# Sequential Mutation of an Antibody Fv Against a GRF-Type Zinc Finger

Target, a GRF-type zinc finger from Anthemideae (possibly one domain of a longer protein): MVVCACGRTAIIRTSWSNYNPGRRFYSCPITGSDCPFIDWFDPPMCQRAVAIIPGLLRGRNNLEHQLREMEQERARIRRRMM

Starting antibody, heavy-chain then light-chain variable domain, each numbered sequentially: VH: QVQLVQSGAEVKKPGSSVKVSCKASGGSIDDLLISWVRQAPGQGLEWMGWIAQVLDKTNYAQKFQGRVIITADESSNTAYMELNSLKSEDTAVYYCAKRQGYSGRRRREPPGFAFDIWGQGTMVTVSS VL: DIVLTQTPLSLPVSLGDQASISCRSSQSLVHSGGNTFLHWYLQKPGQSPKLLIYKVSNRFSGVPDRFSGSGSGTDFTLKISRVEAEDLGVYFCSQISSSGRYTFGAGTKLELK

Predicted structure:
């Protein structure tokens, strides 16, 4: 059983960093904890995944931002038509 | 075999800053938790802080809060410690150290989180 | 922060003696779940510290069995059953708190009489 330095049982989270995209790691279960990094759950990501995933994530985030802007504009237009 | 190699000795004037590097080999800086520990001449060990790059998180000893900046650069596999507003009492050997991780596949017992690999030390002398 | 107090600060010995070094903490080092992250290091002259004992009583790889650690709660002891010349130097206890912060004791110098 993997535990944090604080003694609590670790949970699993996913990294989305540029060097470990999609790689799961053990984390302290307490949100905002000052506990140190525990360990990786997954082995190192292959080089191809590291090369591709960050760009895909940036693309998805950009599309989501554009969608929210469009939804806000549609809501503004609807309010004016009332 | 993880090794930590630090930058060379430095002589600084009071009020200036110093930035010491700690290059890792045999392991990725992302996998390591690097602490900085200093030792004034003839004195004991004093923990300054650590960086956990994967968490985008640092933890500093209260004594150094506001003066120390610990960073890591994944592309060069190097950690850095910058100490600002230097005073003569900052004259010390500065060490980087890696903490113990869980070993192998079994992960049944927590490690000690002790410092199992240390850099060779960097002497920083602060004098006018 | 948790204060670690080592005694004695200097321990003169003859080779072959048994040595005992104490580390006392300002508060219990027992974390939730029962672990105690109390460690011992040896620093020989001109060298970086080396890990000897972690989690109170576990010898690190390559550490001779003449070194043993014991204790609980706030009181901890490092023992050397027969001191050899290579054991001379300064011994530090250390801990990591549940907030991820480390502290060290002031050190105990093991030296020849």
């Amino acid at each position: 059983m993997v535990v944090c330095a604080c003694g609590r049982t670790a949970i699993i989270r996913t990294s989305w960093s540029n060097y470990n995209p999609g790689r799961r790691f053990y984390s302290c279960p307490i949100t905002g904890s000052d506990c140190p990094f525990i360990d990786w759950f997954d082995p190192p990501m292959c080089q191809r995944a590291v090369a591709i995933i960050p760009g895909l994530l940036r693309g998805r985030n950009n599309l989501e931002h554009q969608l929210r802007e469009m939804e806000q504009e549609r809501a503004r237009i609807r309010r004016r038509m009332m | 075999q993880v090794q930590l190699v630090q930058s060379g000795a430095e002589v600084k004037k009071p009020g200036s800053s110093v930035k010491v590097s700690c290059k890792a080999s045999g392991g990725s800086i992302d996998d390591l938790l690097i602490s900085w520990v200093r030792q004034a001449p003839g004195q004991g060990l004093e923990w300054m802080g650590w960086i956990a790059q994967v968490l985008d998180k640092t933890n500093y000893a209260q004594k150094f809060q506001g003066r120390v900046i610990i960073t890591a650069d994944e592309s060069s596999n190097t950690a850095y410690m910058e100490l600002n507003s230097l005073k003569s009492e900052d004259t010390a050997v500065y060490y980087c150290a890696k903490r113990q991780g869980y070993s192998g596949r079994r992960r049944r017992e927590p490690p000690g989180f002790a410092f199992d690999i240390w850099g060779q030390g960097t002497m920083v002398t602060v004098s006018s | 922060d948790i204060v670690l107090t080592q005694t004695p600060l200097s321990l003169p010995v003859s080779l072959g003696d048994q040595a005992s070094i104490s580390c006392r903490s300002s508060q219990s080092l027992v974390h939730s779940g029962g672990n105690t992250f109390l460690h011992w290091y040896l620093q020989k002259p001109g060298q970086s510290p080396k890990l000897l004992i972690y989690k109170v009583s576990n010898r690190f790889s390559g550490v001779p069995d003449r070194f043993s650690g014991s204790g609980s709660g706030t009181d901890f002891t490092l023992k050397i059953s027969r001191v050899e010349a290579e054991d001379l130097g300064v011994y530090f206890c250390s801990q990591i708190s549940s907030s991820g912060r480390y502290t060290f004791g002031a050190g105990t110098k093991l030296e020849l009489k």

Every structure and every binding outcome below was computed, not measured, and should be read as a prediction.

## 1. Heavy-chain L33Y + R99V

On the matter of heavy-chain L33Y + R99V, binding was predicted to suffer, and the starting design stayed as the baseline. L33 sat in CDR-H1 and R99 in CDR-H3. The first swap exchanged an aliphatic side chain for a larger aromatic one bearing a hydroxyl; the second removed a positive charge and left a short hydrophobic residue. Neither the baseline nor the mutant had a reliably predicted placement on the target, so no contacts could be compared. The loss could not be explained from the structures, nor assigned to one swap.

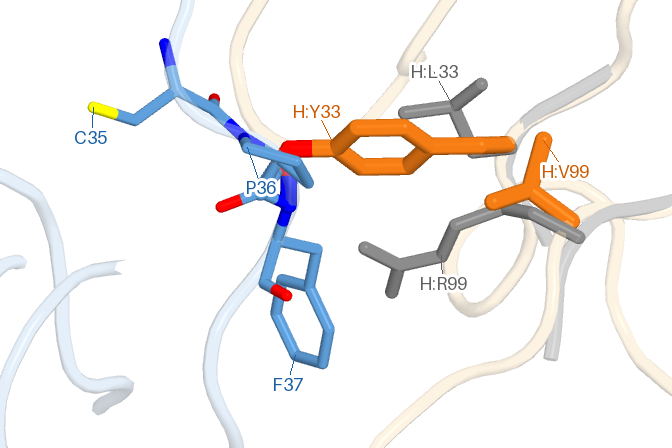
Close-up of heavy-chain L33Y + R99V, with the old binder laid onto the new pose, near target C35, P36 and F37; old side chains are gray, new ones orange and target residues blue. Each close-up shows one of several predicted models, with close polar atoms joined by dashes; some don't hold up in repeat predictions, and the text doesn't count them.

## 2. Heavy-chain F113I + light-chain F37L

Introducing heavy-chain F113I + light-chain F37L into the binder was predicted to decrease its affinity for the target, so the baseline was again unchanged. F113 lay late in CDR-H3 and F37 in CDR-L1. Both swaps replaced an aromatic ring with a smaller, branched aliphatic side chain, keeping the hydrophobic character but giving up the flat aromatic surface. That shared loss of aromatic surface may have contributed, but no dependable pose existed on either side of the change to test the idea, and the two swaps were not separated.

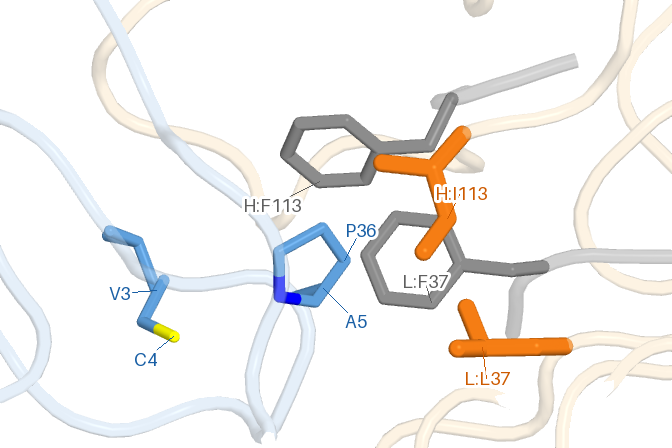
Close-up of heavy-chain F113I + light-chain F37L near target V3, C4, A5 and P36.

## 3. Heavy-chain N59S + light-chain S98T

Carrying heavy-chain N59S + light-chain S98T, the binder was predicted to attach to the target with about equal firmness, and the baseline was kept. N59 belonged to CDR-H2, where the swap shortened a polar amide side chain to a small hydroxyl. S98 belonged to CDR-L3, where threonine kept the hydroxyl and added a methyl group. Both changes were chemically modest, which may be why little moved. The contacts themselves remained unresolved before and after.

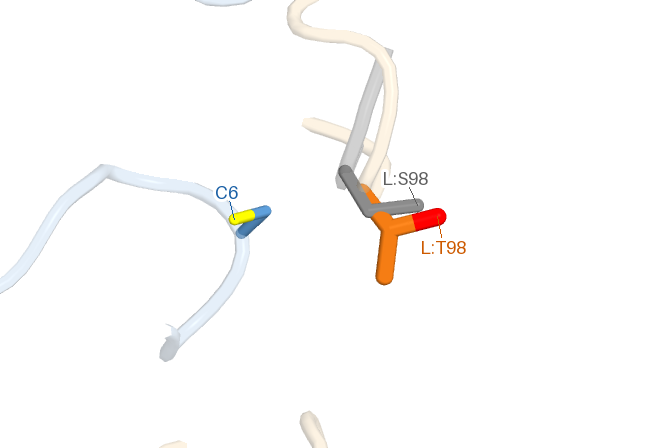
Close-up of light-chain S98T near target C6.

## 4. Heavy-chain R108G + light-chain H31G

On the matter of heavy-chain R108G + light-chain H31G, binding was predicted to be more or less unaffected; the baseline did not change. R108 was one of several arginines in CDR-H3, and the swap removed its long, positively charged side chain. In CDR-L1, H31 lost its imidazole ring. Glycine offers no side chain with which to contact a target and also loosens the backbone, yet the pair had little net effect. With no reliable pose for either version, it remained open whether both positions were unimportant or two opposing effects had cancelled.

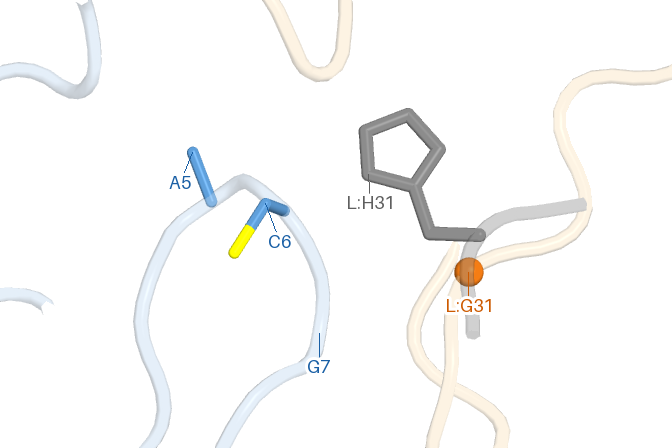
Close-up of light-chain H31G near target A5, C6 and G7.

## 5. Heavy-chain S28T + light-chain H31N

Introducing heavy-chain S28T + light-chain H31N into the binder was predicted to increase its affinity for the target, and this mutant became the new baseline. It was also the first version whose contacts could be read with any confidence. In CDR-L1, N31 hydrogen-bonded through its side chain to the backbone of target A5 and lay against target C6 and G7. In CDR-H1, T28 made no lasting contact with the target. The asparagine's compact polar amide probably suited this exposed stretch of target backbone, and the glycine tried earlier at the same position could not have supplied such a bond. Even so, the swaps came together, and the baseline before them had no contacts to compare.

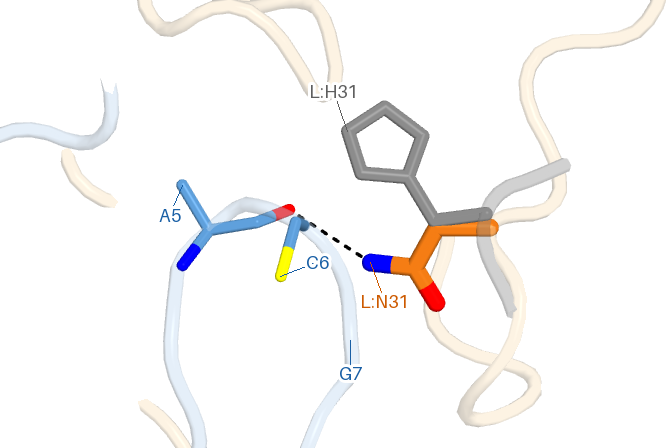
Close-up of light-chain H31N near target A5, C6 and G7.

## 6. Heavy-chain R107F + F113D

Carrying heavy-chain R107F + F113D, the binder was predicted to attach to the target far less firmly, and the baseline from the previous trial was retained. Both residues lay in CDR-H3. In the baseline, R107 rested on target V2 and its side chain hydrogen-bonded to the backbone of target W40, while F113 covered target C4 and A5. The mutant had no dependable pose, so neither set of contacts could be followed. F113D placed a negative charge where an aromatic ring had met a largely nonpolar patch, a likely source of harm, although R107F may have contributed as well.

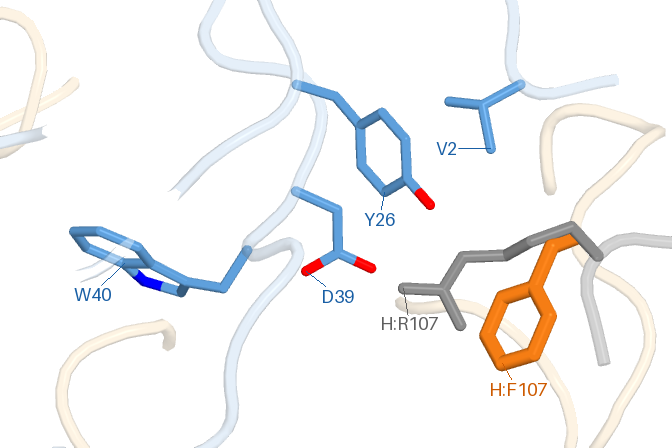
Close-up of heavy-chain R107F, with the variant laid onto the earlier design's pose, near target V2, Y26, D39 and W40.

## 7. Heavy-chain L55I + Y102I

On the matter of heavy-chain L55I + Y102I, binding was predicted to be largely unaffected, and the baseline stood. In CDR-H2, I55 kept the packing of L55 against target F25 and F37, as might be expected of two aliphatic side chains of equal size. In CDR-H3, Y102 had touched target V2, I38 and D39, with a side-chain hydrogen bond to the backbone of V3. I102 lost that bond and the I38 contact but reached target Y26, and the hydrogen bond from its own backbone to D39 survived. Elsewhere, heavy-chain F113 gained target P36, while V54 gave up F25 and both N59 and R107 lost hydrogen bonds to target backbone.

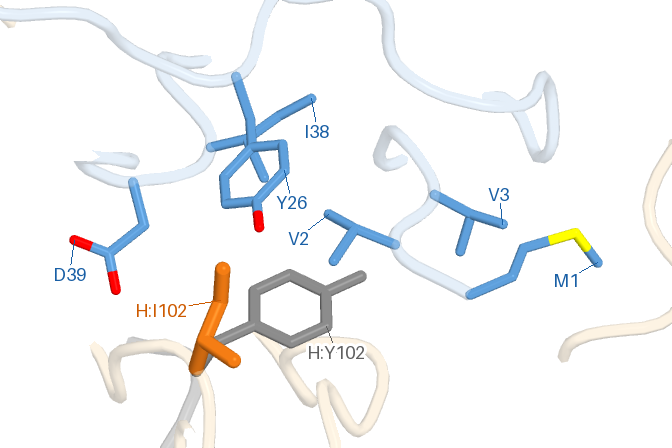
Close-up of heavy-chain Y102I near target M1, V2, V3, Y26, I38 and D39.

## 8. Heavy-chain V54Y + Y102D

Introducing heavy-chain V54Y + Y102D into the binder was predicted to decrease its affinity for the target by a large margin, and the baseline was kept. In CDR-H2, V54 had nestled among target F25, F37 and W40; in CDR-H3, Y102 had touched V2, I38 and D39. The mutant lost its reliable pose, so the new contacts were unknown. Y102D set a negative charge near the target's own acidic D39, where repulsion was plausible; the uncharged isoleucine of the previous trial had caused no such drop. The much bulkier tyrosine at position 54 remained an equally open suspect.

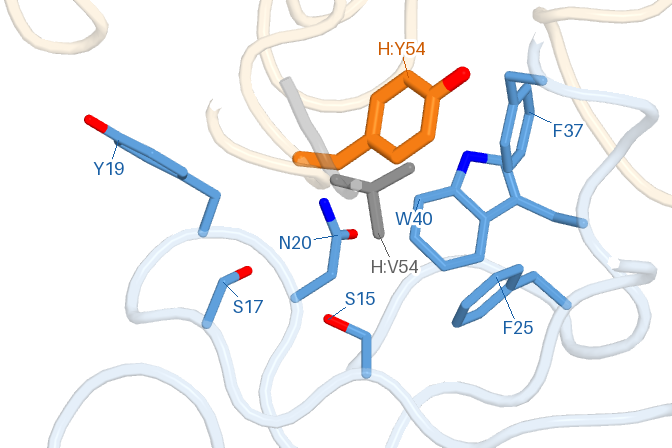
Close-up of heavy-chain V54Y near target S15, S17, Y19, N20, F25, F37 and W40.

## 9. Heavy-chain R105L + light-chain G100S

Carrying heavy-chain R105L + light-chain G100S, the binder was predicted to attach to the target with nearly equal firmness, leaving the baseline in place. R105, in CDR-H3, had no settled contact with the target, and neither did L105. In CDR-L3, G100 had only grazed target D34 and P36, and S100 lost even that. Light-chain S32 meanwhile gained a backbone-to-backbone hydrogen bond with target C6. The small effect was consistent with two positions at the margin of the interface.

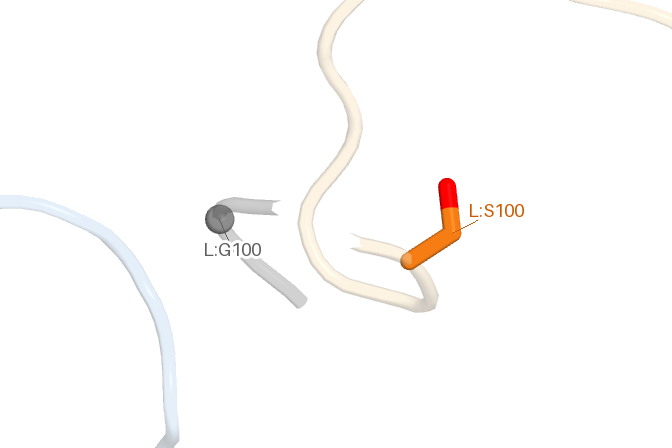
Close-up of light-chain G100S, with the old binder laid onto the new pose and no target residue near enough to be drawn.

## 10. Heavy-chain R107K + light-chain S98K

On the matter of heavy-chain R107K + light-chain S98K, binding was predicted to be much the same, and the baseline held. In CDR-H3, R107 had rested on target V2 and hydrogen-bonded to the backbone of W40. K107 kept V2, added Y26 and exchanged the hydrogen bond for a salt bridge with target D39. Retaining the positive charge probably helped this position adapt. In CDR-L3, K98 lay against target C6 just as S98 had, so its longer, charged side chain brought no additional partner.

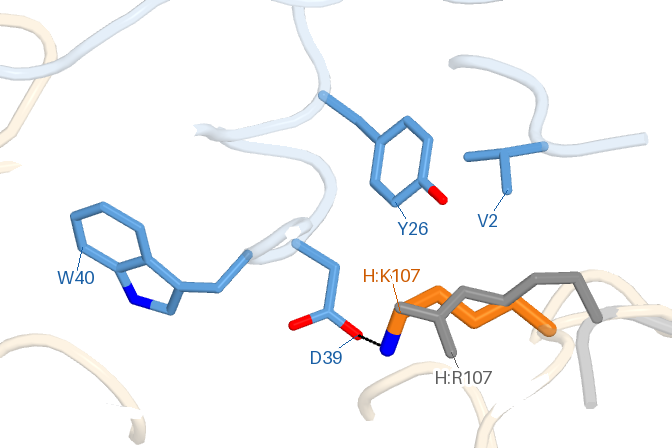
Close-up of heavy-chain R107K near target V2, Y26, D39 and W40.

## 11. Heavy-chain V54L + K57H

Introducing heavy-chain V54L + K57H into the binder was predicted to decrease its affinity for the target, so the baseline remained. Both positions were in CDR-H2. L54 kept V54's contacts with target F25, F37 and W40 and added S15. K57 had hydrogen-bonded through its side chain to the backbone of target S33; H57 lost that bond and lay against D34 instead. Heavy-chain D31 also gained contact with W40. The lost lysine bond may have outweighed the added packing, but the swaps were not tested apart.

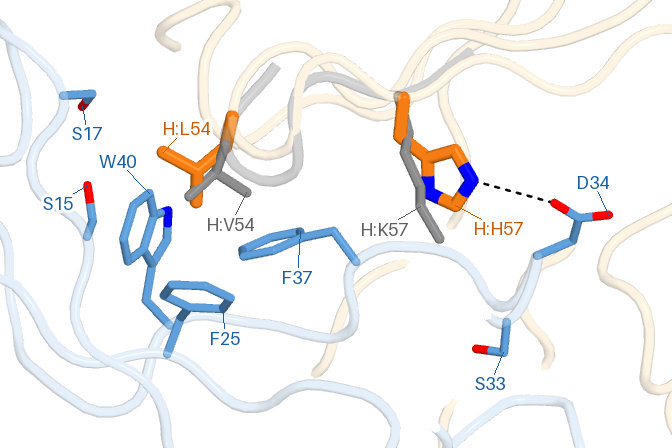
Close-up of heavy-chain V54L + K57H near target S15, S17, F25, S33, D34, F37 and W40.

## 12. Light-chain S98A + S99T

Carrying light-chain S98A + S99T, the binder was predicted to attach to the target about as firmly as before, and the baseline was unchanged. Both swaps fell in CDR-L3. A98 lost the serine hydroxyl yet still lay against target C6, and T99, like S99, only brushed target D34. With the contacts preserved, little change was to be expected; the hydroxyl at position 98 seemed dispensable.

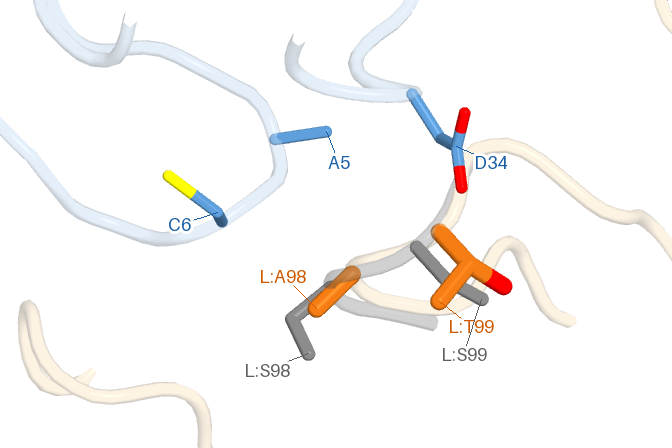
Close-up of light-chain S98A + S99T near target A5, C6 and D34.

## 13. Heavy-chain L33S + L55E

On the matter of heavy-chain L33S + L55E, binding was predicted to improve, and this mutant became the baseline. In CDR-H1, L33 had packed against target F37, whereas S33 only skimmed it. In CDR-H2, E55 held on to L55's contacts with target F25 and F37 and added a hydrogen bond to S27. The acidic side chain's ability to pair with a polar neighbor probably helped. Nearby, D30 took over from D31 the salt bridge with target R23, and exchanged its hydrogen bond to N20 for one to W40; D31 moved onto F37. Light-chain N31 lost its contact with G7. The gain belonged to the pair, not demonstrably to either swap.

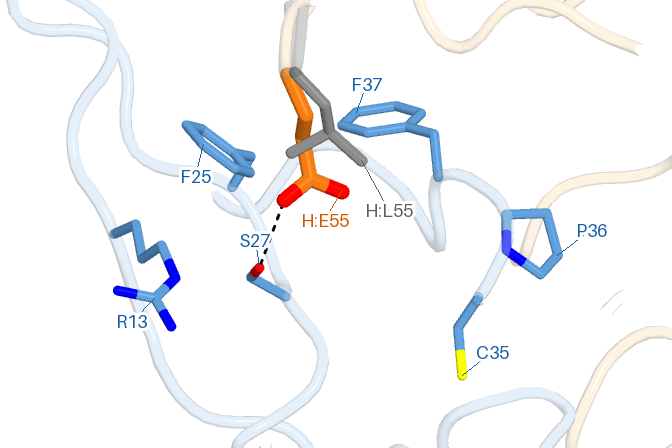
Close-up of heavy-chain L55E near target R13, F25, S27, C35, P36 and F37.

## 14. Heavy-chain A52L + R107Y

Introducing heavy-chain A52L + R107Y into the binder was predicted to decrease its affinity for the target severely, and the baseline from the previous trial was retained. In CDR-H2, the small A52 had packed against target F37; in CDR-H3, R107 had covered target V2 and Y26. The mutant had no trustworthy pose, so neither replacement's contacts were known. The larger leucine may have crowded the space beside F37, but the loss of arginine's positive charge could not be ruled out.

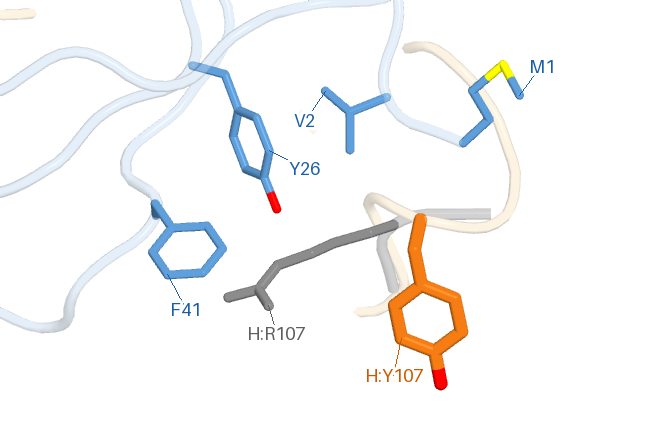
Close-up of heavy-chain R107Y near target M1, V2, Y26 and F41.

## 15. Heavy-chain L32G + G101S

Carrying heavy-chain L32G + G101S, the binder was predicted to attach to the target more firmly, and this mutant became the baseline. In CDR-H1, L32 had made no settled contact, while G32 lightly touched target F37. In CDR-H3, G101 had skimmed I38 and D39; S101 skimmed F37, D39 and W40. Around them, T28 and D30 both came to rest on target Y19, and D30 gained a hydrogen bond to S17 but lost its salt bridge with R23 and its hydrogen bond to W40. D31 left F37. With gains and losses so mixed, the contacts did not clearly explain the improvement.

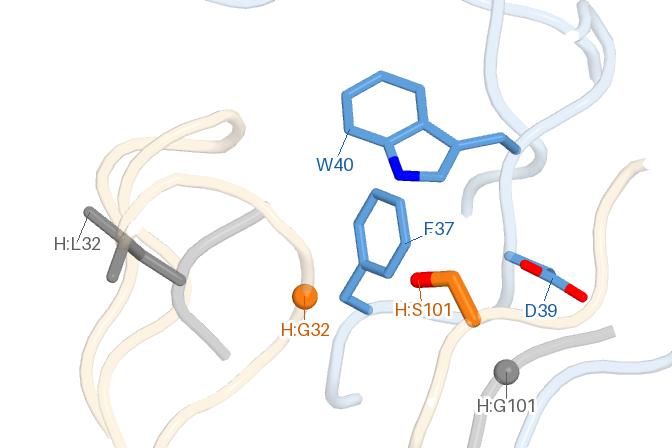
Close-up of heavy-chain L32G + G101S, with the old binder laid onto the new pose, near target F37, D39 and W40.

## The best design

The last mutant was the overall best, predicted to bind far better than the starting design, with moderate confidence in its interface. It carried heavy-chain S28T, L32G, L33S, L55E and G101S, and light-chain H31N.

Final design, heavy-chain then light-chain: VH: QVQLVQSGAEVKKPGSSVKVSCKASGGTIDDGSISWVRQAPGQGLEWMGWIAQVEDKTNYAQKFQGRVIITADESSNTAYMELNSLKSEDTAVYYCAKRQSYSGRRRREPPGFAFDIWGQGTMVTVSS VL: DIVLTQTPLSLPVSLGDQASISCRSSQSLVNSGGNTFLHWYLQKPGQSPKLLIYKVSNRFSGVPDRFSGSGSGTDFTLKISRVEAEDLGVYFCSQISSSGRYTFGAGTKLELK

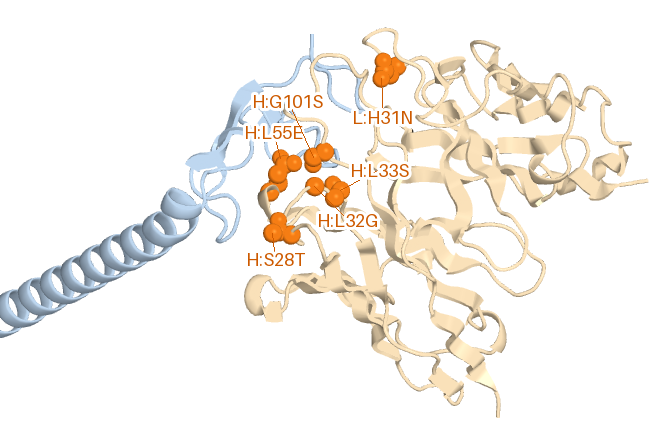
The whole final complex, with the target pale blue, the binder pale orange and the side chains that differ from the start shown as orange spheres.

## What this target wants from a binder

The predictions favor a heavy-chain CDR-H2 that combines a modest hydrophobic residue with polar ones. V54 fits among target S15, F25 and W40, E55 pairs with S27, and K57 hydrogen-bonds around S33 and C35. Larger residues at 54 and histidine at 57 appeared only in losing pairs, so the case for V54 and K57 is suggestive.

In CDR-H1, small or polar side chains are favored: S33 bonds to the backbone of F37, while D30 and D31 reach S17, N20 and W40. In CDR-H3, F113 covers C4, A5, P36 and I38, and both replacements, isoleucine and aspartate, came in losing pairs. Position 107 accepted lysine for arginine, whereas phenylalanine and tyrosine accompanied severe losses; a positive charge is the safer choice. Position 102 tolerated isoleucine, but an acid beside target D39 looks risky.

On the light chain, N31 is favored for its bond to the backbone of A5, with F37 and I96 adding hydrophobic contact. Position 98 is permissive, having taken threonine, lysine and alanine without much change. The main things to avoid are extra bulk at heavy-chain 52 or 54 and negative charge at 102 or 113, though each warning rests on paired swaps and remains provisional.